The target is a DUF3889 domain-containing protein from Bacillales: MRAKAISIFSALLLSLSLTWTMPAAAEPPYAKWGRLAMQQTMQTYPQAKIVDYLHVGRKTKTPTTSEETFKLLLQEGNRVWALLVHIEFETKTEKVIAIRFEETR

The starting design is a minibinder of 66 residues: SDDERDAENVRKLALLAQDSLADPKSTIKDFKKLLAKMEEIKKTSKKKEDIQQYIEIVKEKLAEMQ

The predicted pose of the binder on its target:
Amino acid sequence: MRAKAISIFSALLLSLSLTWTMPAAAEPPYAKWGRLAMQQTMQTYPQAKIVDYLHVGRKTKTPTTSEETFKLLLQEGNRVWALLVHIEFETKTEKVIAIRFEETR
Amino acid sequence: SDDERDAENVRKLALLAQDSLADPKSTIKDFKKLLAKMEEIKKTSKKKEDIQQYIEIVKEKLAEMQ
């Protein structure tokens, strides 16, 4: 009968270990989309440099998709200008559907 | 001011990272040195999230090269 108590403690400790050792350092939920926005911008505008960035926000775009928006400040020579990067993805799977650039100012 | 110096240091790091990523001659050693520099500056910066984004991009590049 005492062996049952030891078994319960062992199972509980294993469960607690899995629950409590966990979270990897939590980055903000939008961080991976920010990196994607920056990487896609560097590929699309190879002569420009990103000199600042801001997470504008996330919105529901359709019943099954979400859109993340980032504002990047770009410099190309003496020109400084802003770029909105819109990333639409399936909300449940996080599969990227489209990346759209919108130049501003 | 200390905030202006911090912002300038972070801007220089971001430019260095972007230049290194764009240069096909950049080596594994170059990216490891860059990571060490970014981690050092991050310790005292008020812009840790900005630096961390480039750290993760460079780590991803390193993983592709190795």
């Amino acid at each position: 009968m005492r062996a049952k108590a030891i078994s319960i403690f062992s199972a509980l400790l294993l469960s607690l270990s899995l629950t409590w050792t966990m979270p990897a350092a939590a980055e903000p939920p939008y961080a991976k989309w920010g990196r994607l926005a920056m990487q896609q911008t560097m590929q699309t505008y190879p002569q420009a440099k990103i000199v600042d960035y801001l997470h504008v926000g996330r919105k529901t775009k359709t019943p099954t998709t979400s859109e993340e928006t980032f504002k990047l400040l770009l410099q190309e020579g003496n020109r400084v200008w802003a770029l909105l990067v819109h990333i639409e993805f399936e909300t449940k799977t996080e599969k990227v559907i489209a990346i759209r650039f919108e130049e501003t100012r | 001011s200390d905030d202006e110096r911090d912002a300038e240091n972070v801007r220089k790091l971001a430019l260095l990272a972007q230049d290194s990523l764009a240069d096909p001659k950049s080596t594994i050693k170059d990216f490891k040195k860059l990571l060490a520099k970014m981690e050092e500056i991050k310790k005292t910066s008020k812009k840790k999230e900005d630096i961390q984004q480039y750290i993760e991009i460079v780590k991803e590049k390193l993983a592709e090269m190795q």

The site on the target has a helical side, carrying Y30, A31, R35, M38, Q39 and M42, and a strand running from K49 to Y53. The binder's first helix meets target M42, K49 and I50, while its third helix lies along the helical side. All structures and binding effects described here are predicted by computation, and none has been measured.

Each round edits the incumbent, the best design so far, and is compared with it. Edited positions always belong to the binder.

Round 1 combines L to K at position 15 with Q to M at position 18, which seems to diminish predicted affinity sharply. In the incumbent, both first-helix residues rest against target K49, and Q18 also touches target M42 and hydrogen-bonds to the backbone of target I50. The variant cannot be placed reliably. Methionine lacks glutamine's amide, and lysine may repel target K49, so either edit could be responsible.

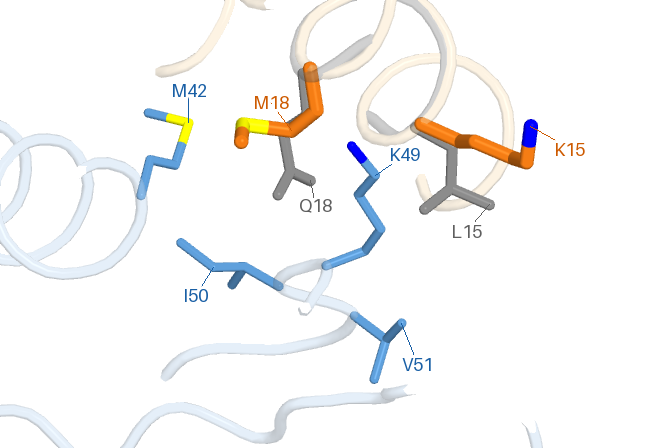
L to K at position 15 and Q to M at position 18, laid onto the earlier pose, with old side chains gray, new ones orange and target M42, K49, I50 and V51 blue. Here and below, any dashes link polar atoms that lie close in one sampled model; the text goes by what most predictions agree on, which may be fewer bonds.

Round 2 makes a single edit, L to A at position 15, and the variant probably binds more strongly, according to the model. Leucine lies against target K49, whereas alanine hardly reaches it. Less contact does not obviously explain a gain, though a smaller side chain may leave the lysine more room. The A15 design becomes the incumbent.

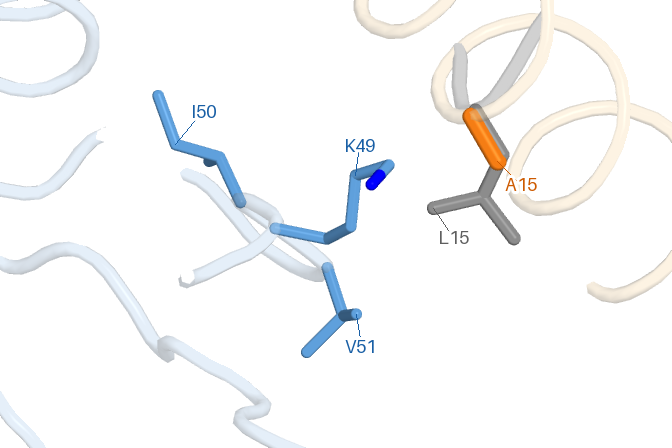
L to A at position 15, beside target K49, I50 and V51.

In round 3, with Q to H at position 53 and E to D at position 56 in place, the binder is predicted to bind far worse. On the third helix, binder Q53 hydrogen-bonds to target R35, Y53 and the backbone of A31. Histidine keeps only the bond to Y53. Binder D56 still touches target R35 but sits near the like charge of target E27. Both the lost bonds and the repulsion may contribute, and the edits are dropped.

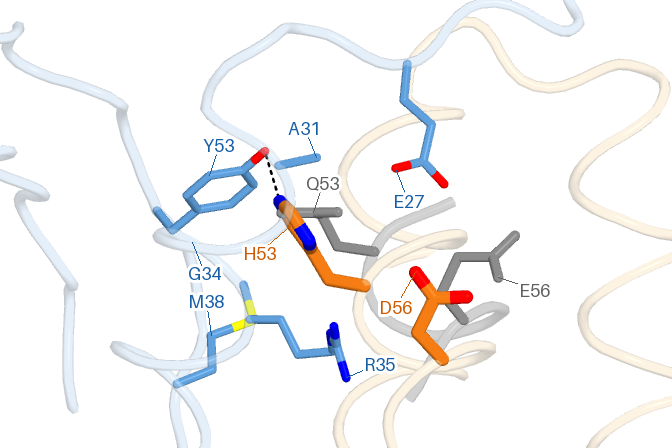
Q to H at position 53 and E to D at position 56, among target E27, A31, R35, M38 and Y53.

Round 4 pairs R to Y at position 11 with E to F at position 49, which seems to lower computed affinity greatly. On the first helix, Y11 presses on target V51, which arginine only grazes. On the third, F49 gives up a hydrogen bond to target Y30 and lies against target P28, Y30, A31 and Y53. The binder also shifts, suggesting that the rings disturb its fit. The incumbent stays.

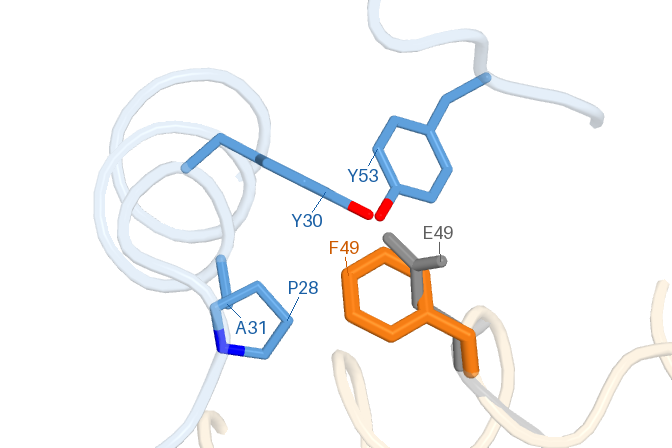
E to F at position 49, with target P28, Y30, A31 and Y53.

The round 5 variant, with Q to V at position 18 and Y to M at position 54, probably binds much less strongly in the model. No trustworthy pose emerges. Valine cannot reproduce glutamine's hydrogen bond to the backbone of target I50, and methionine replaces a third-helix ring that rests on target M38. These possible costs cannot be separated, and neither edit is kept.

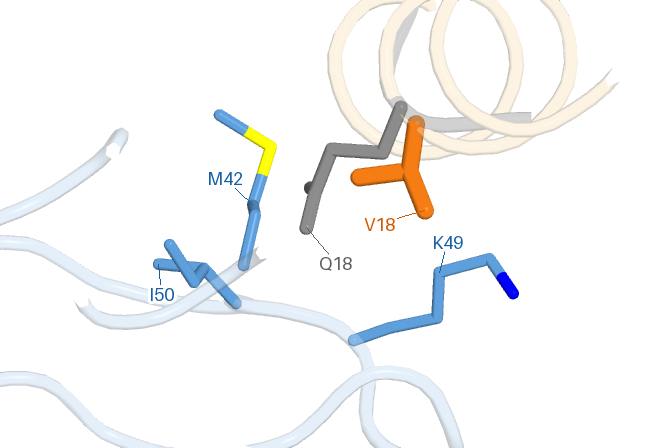
Q to V at position 18, laid onto the earlier pose beside target M42, K49 and I50.

In round 6, with D to E at position 19 and E to Y at position 49, the binder is expected to bind about the same. Binder E19 touches target K49 without aspartate's salt bridge. Binder Y49 trades the hydrogen bond to target Y30 for packing against target P28, A31 and Y53. The new packing may offset the polar losses, and the incumbent remains.

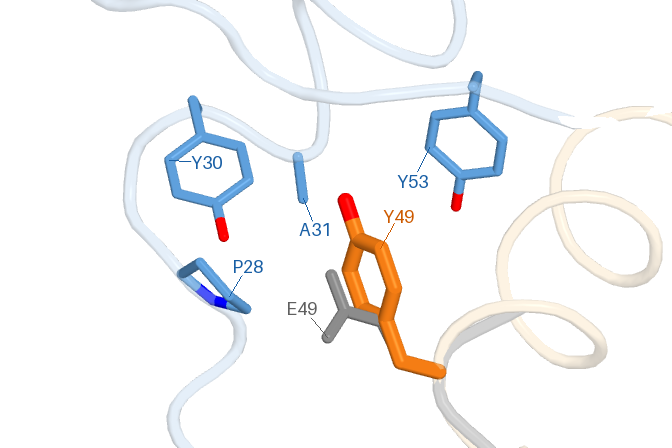
E to Y at position 49, with the old binder laid onto the new pose near target P28, Y30, A31 and Y53.

Round 7 brings A to S at position 15 and D to E at position 19, which seem to cut predicted affinity steeply. Serine hydrogen-bonds to target K49, which alanine only brushes, and glutamate this time preserves the salt bridge to that lysine. These reasonable-looking contacts do not explain the loss. Both edits are set aside.

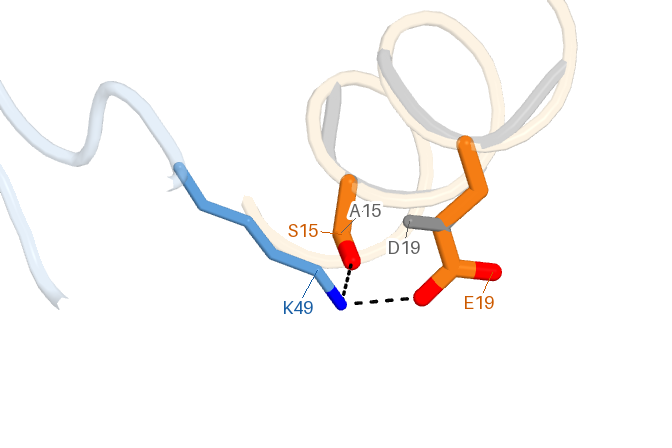
A to S at position 15 and D to E at position 19 around target K49, with the old binder laid onto the new pose.

The round 8 variant carries E to Y at position 49 and D to L at position 50, and it is predicted to bind more strongly. Binder D50 sits close to target D52, another negative charge. Leucine removes that pairing and nestles against target M38, V51, D52 and Y53, while binder Y49 leaves target Y30 for Y53. Elsewhere, binder R11 reaches target Q75, A15 settles against target K49, and Q18 adds a bond to the backbone of target A48 while losing its packing on I50. Replacing repulsion with nonpolar contact is a likely benefit, although neither edit is tested alone. Both are carried forward.

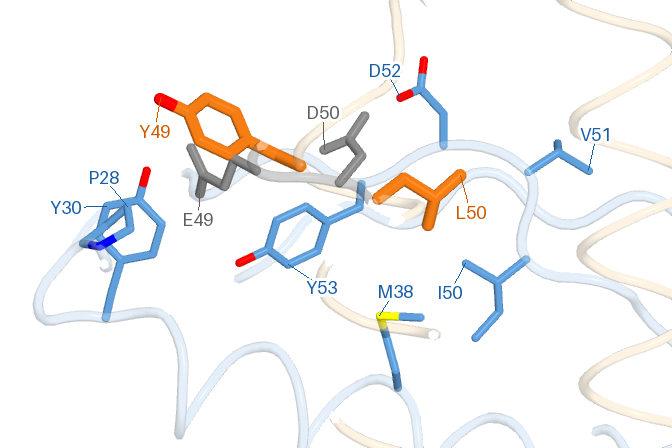
E to Y at position 49 and D to L at position 50, with target Y30, M38, V51, D52 and Y53.

In round 9, with Q to E at position 18 and Y to L at position 54, modelled binding is far worse. Binder E18 keeps the bond to the backbone of target I50 but loses the one to A48, perhaps because a carboxylate cannot donate hydrogen bonds. In this incumbent, Y54 touches target M38 and M42 and bonds to the I50 backbone, and leucine retains only the M38 contact. Binder I57 newly reaches target M42, but the pair is discarded.

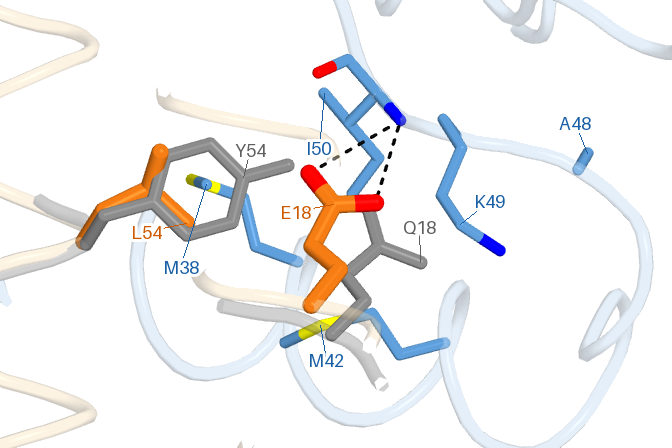
Q to E at position 18 and Y to L at position 54, facing target M38, M42, A48, K49 and I50.

Round 10 tries A to V at position 15 and D to N at position 19, which seem to leave predicted affinity intact. Valine touches target K49 as alanine does, and asparagine replaces the salt bridge with a hydrogen bond. A charge at position 19 therefore looks dispensable. The incumbent is unchanged.

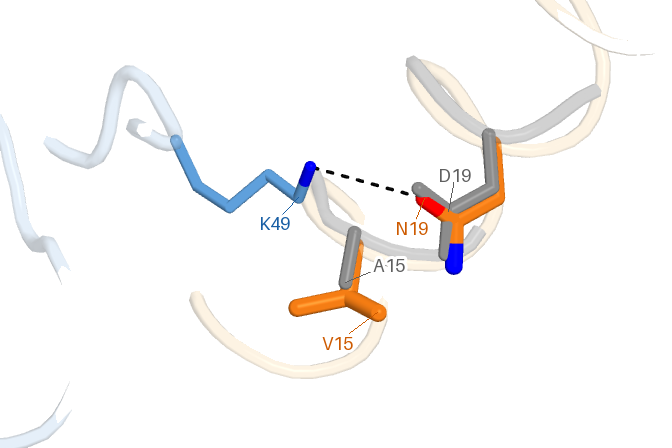
A to V at position 15 and D to N at position 19, next to target K49.

The round 11 variant, with Q to W at position 18 and I to N at position 57, is expected to bind much less strongly. It has no dependable pose. Tryptophan may be too bulky for the place where glutamine bonds to the target backbone, and polar asparagine may poorly replace the third-helix isoleucine lying across target R35, M38 and Q39. Neither edit survives.

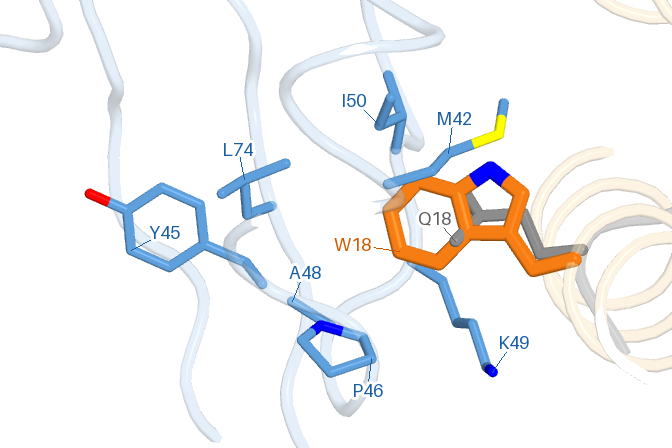
Q to W at position 18, laid onto the earlier pose among target M42, Y45, A48, K49 and I50.

In round 12, with Q to E at position 18 and I to D at position 57, the binder plausibly binds far worse, going by the prediction. Its placement is again uncertain. Both edits put negative charge where neutral side chains meet the target, and drawing those charges out of water could be costly. The incumbent holds.

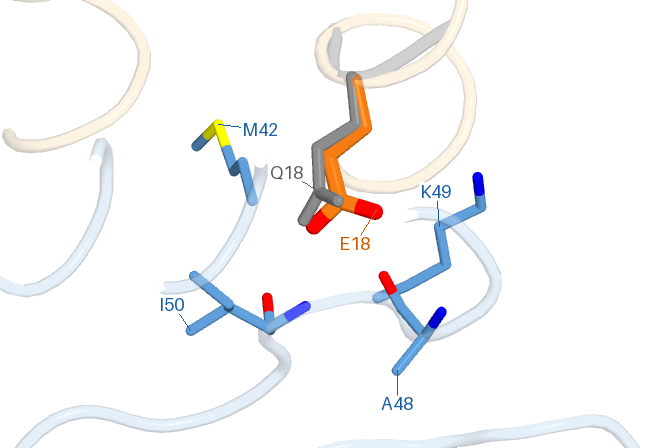
Q to E at position 18, laid onto the earlier pose near target M42, A48, K49 and I50.

Round 13 joins Y to E at position 49 with E to Q at position 56, which seems to enhance computed affinity. The restored glutamate regains its hydrogen bond to target Y30 while still touching target Y53. Binder Q56 leans on target R35 as glutamate does, and binder L50 loses contact with target M38. The recovered bond may help, but its share cannot be isolated. This variant becomes the incumbent.

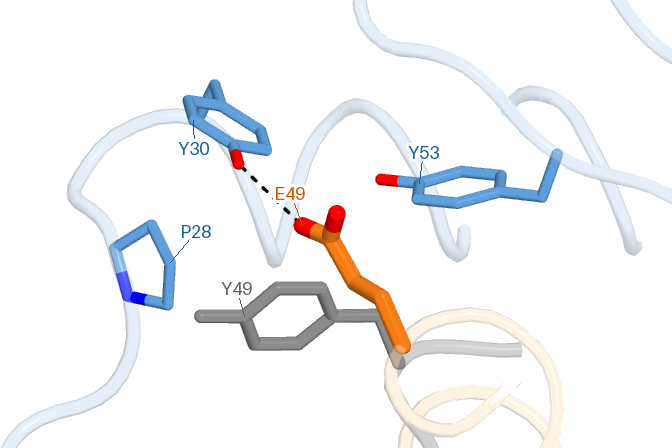
Y to E at position 49, beside target P28, Y30 and Y53.

The round 14 variant, with A to S at position 15 and K to Y at position 47, probably binds about as strongly in the model. Serine keeps alanine's contact with target K49. In a binder loop, tyrosine replaces a salt bridge to target D52 with simple packing, and binder R11 loses touch with target Q75. Serine is tolerated here, so its effect in round 7 may depend on context. The incumbent stays.

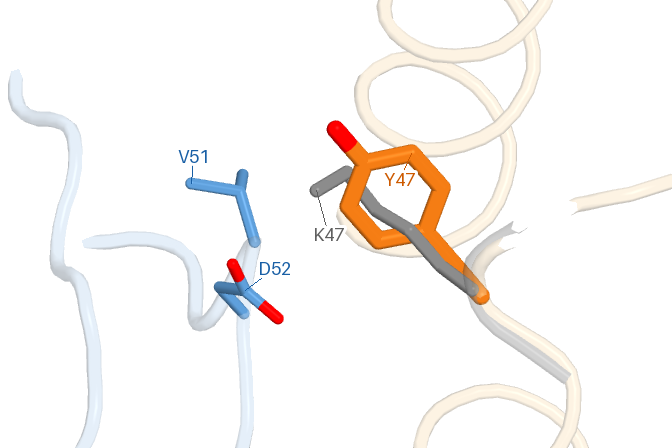
K to Y at position 47, near target V51 and D52.

In round 15, with D to Q at position 19 and K to N at position 47, predicted binding is about the same. Glutamine makes no lasting target contact, asparagine hydrogen-bonds to target D52, and binder L50 regains target M38. The salt bridges to target K49 and D52 both disappear, suggesting that neither is essential. The edits are not adopted.

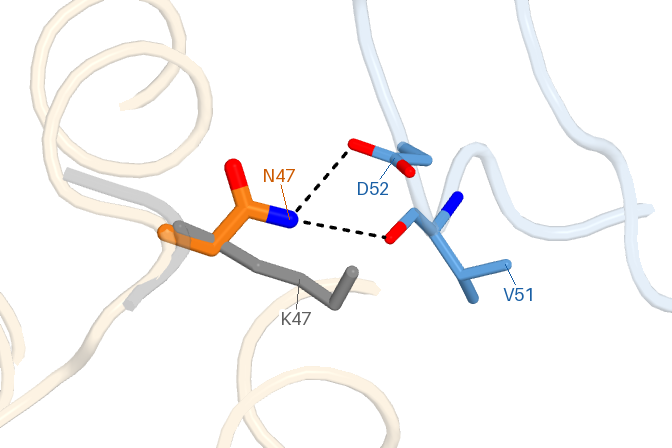
K to N at position 47, near target V51 and D52.

Round 16 combines K to V at position 47 with I to Y at position 57, which seems to diminish modelled affinity. Valine loses the salt bridge and scarcely reaches target D52. Tyrosine keeps isoleucine's contacts, adds target M42 and bonds to the backbone of target R35 and Q39. The contacts give no clear explanation, though the earlier tolerance at position 47 casts some suspicion on the bulky ring. The incumbent remains.

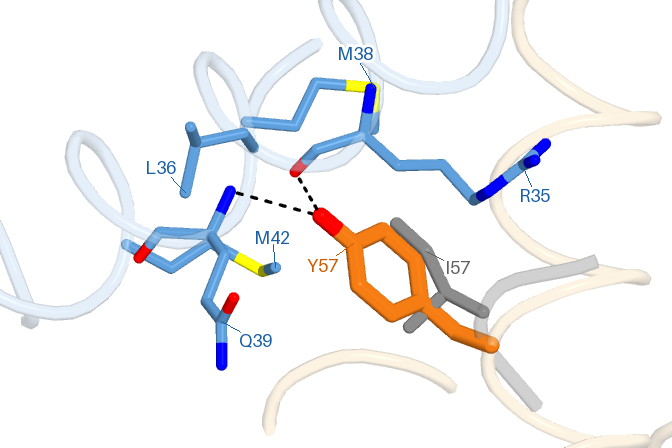
I to Y at position 57, against target R35, L36, M38, Q39 and M42.

The round 17 variant, with I to L at position 57 alone, is expected to bind about as strongly as the incumbent. Leucine covers target R35, M38 and Q39 just as isoleucine does, consistent with their similar size and nonpolar character. Isoleucine is retained.

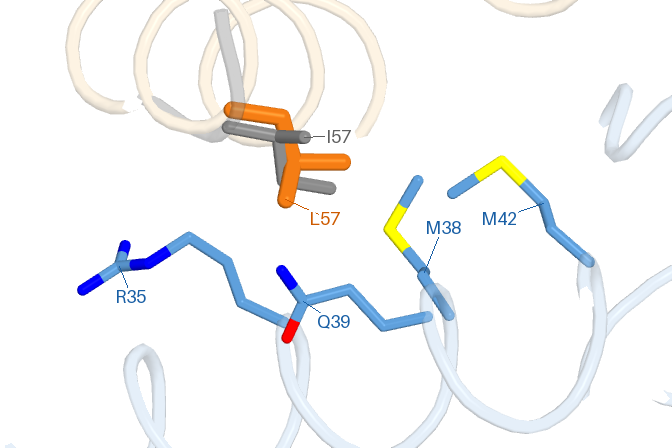
I to L at position 57, against target R35, M38, Q39 and M42.

The best design overall comes from round 13: SDDERDAENVRKLAALAQDSLADPKSTIKDFKKLLAKMEEIKKTSKKKELIQQYIQIVKEKLAEMQ

It is predicted to bind far better than the start, with a confidently modelled interface. It carries L to A at position 15, D to L at position 50 and E to Q at position 56.

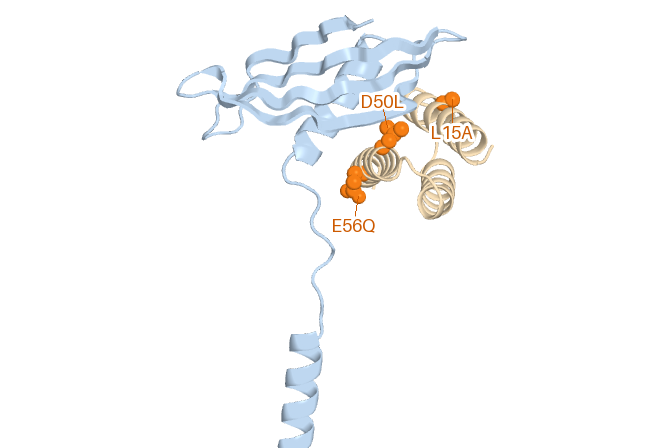
The whole final complex, with the target pale blue, the binder pale orange and side chains that differ from the start as orange spheres.

Against this target, the predictions favor hydrogen bonds to the backbone combined with packing around target M38 and M42. Binder Q18 supplies a neutral amide for the backbone of target A48 and I50, binder Q53 bonds to target A31, R35 and Y53, and binder Y54 covers both methionines while bonding to target I50. Every variant that alters one of these fares far worse, though always alongside another edit.

Around them, the predictions favor leucine at position 50, rather than an acid facing target D52, and isoleucine or leucine at 57. Alanine is preferred to leucine at 15. Glutamate at 49, reaching target Y30, does well together with glutamine at 56, while positions 19 and 47 can give up their salt bridges. The predictions argue against disturbing the glutamines at 18 and 53, putting polar or bulky residues at 57, or bringing acids close to target E27 and D52. They also show that added contacts alone are no assurance of a better design.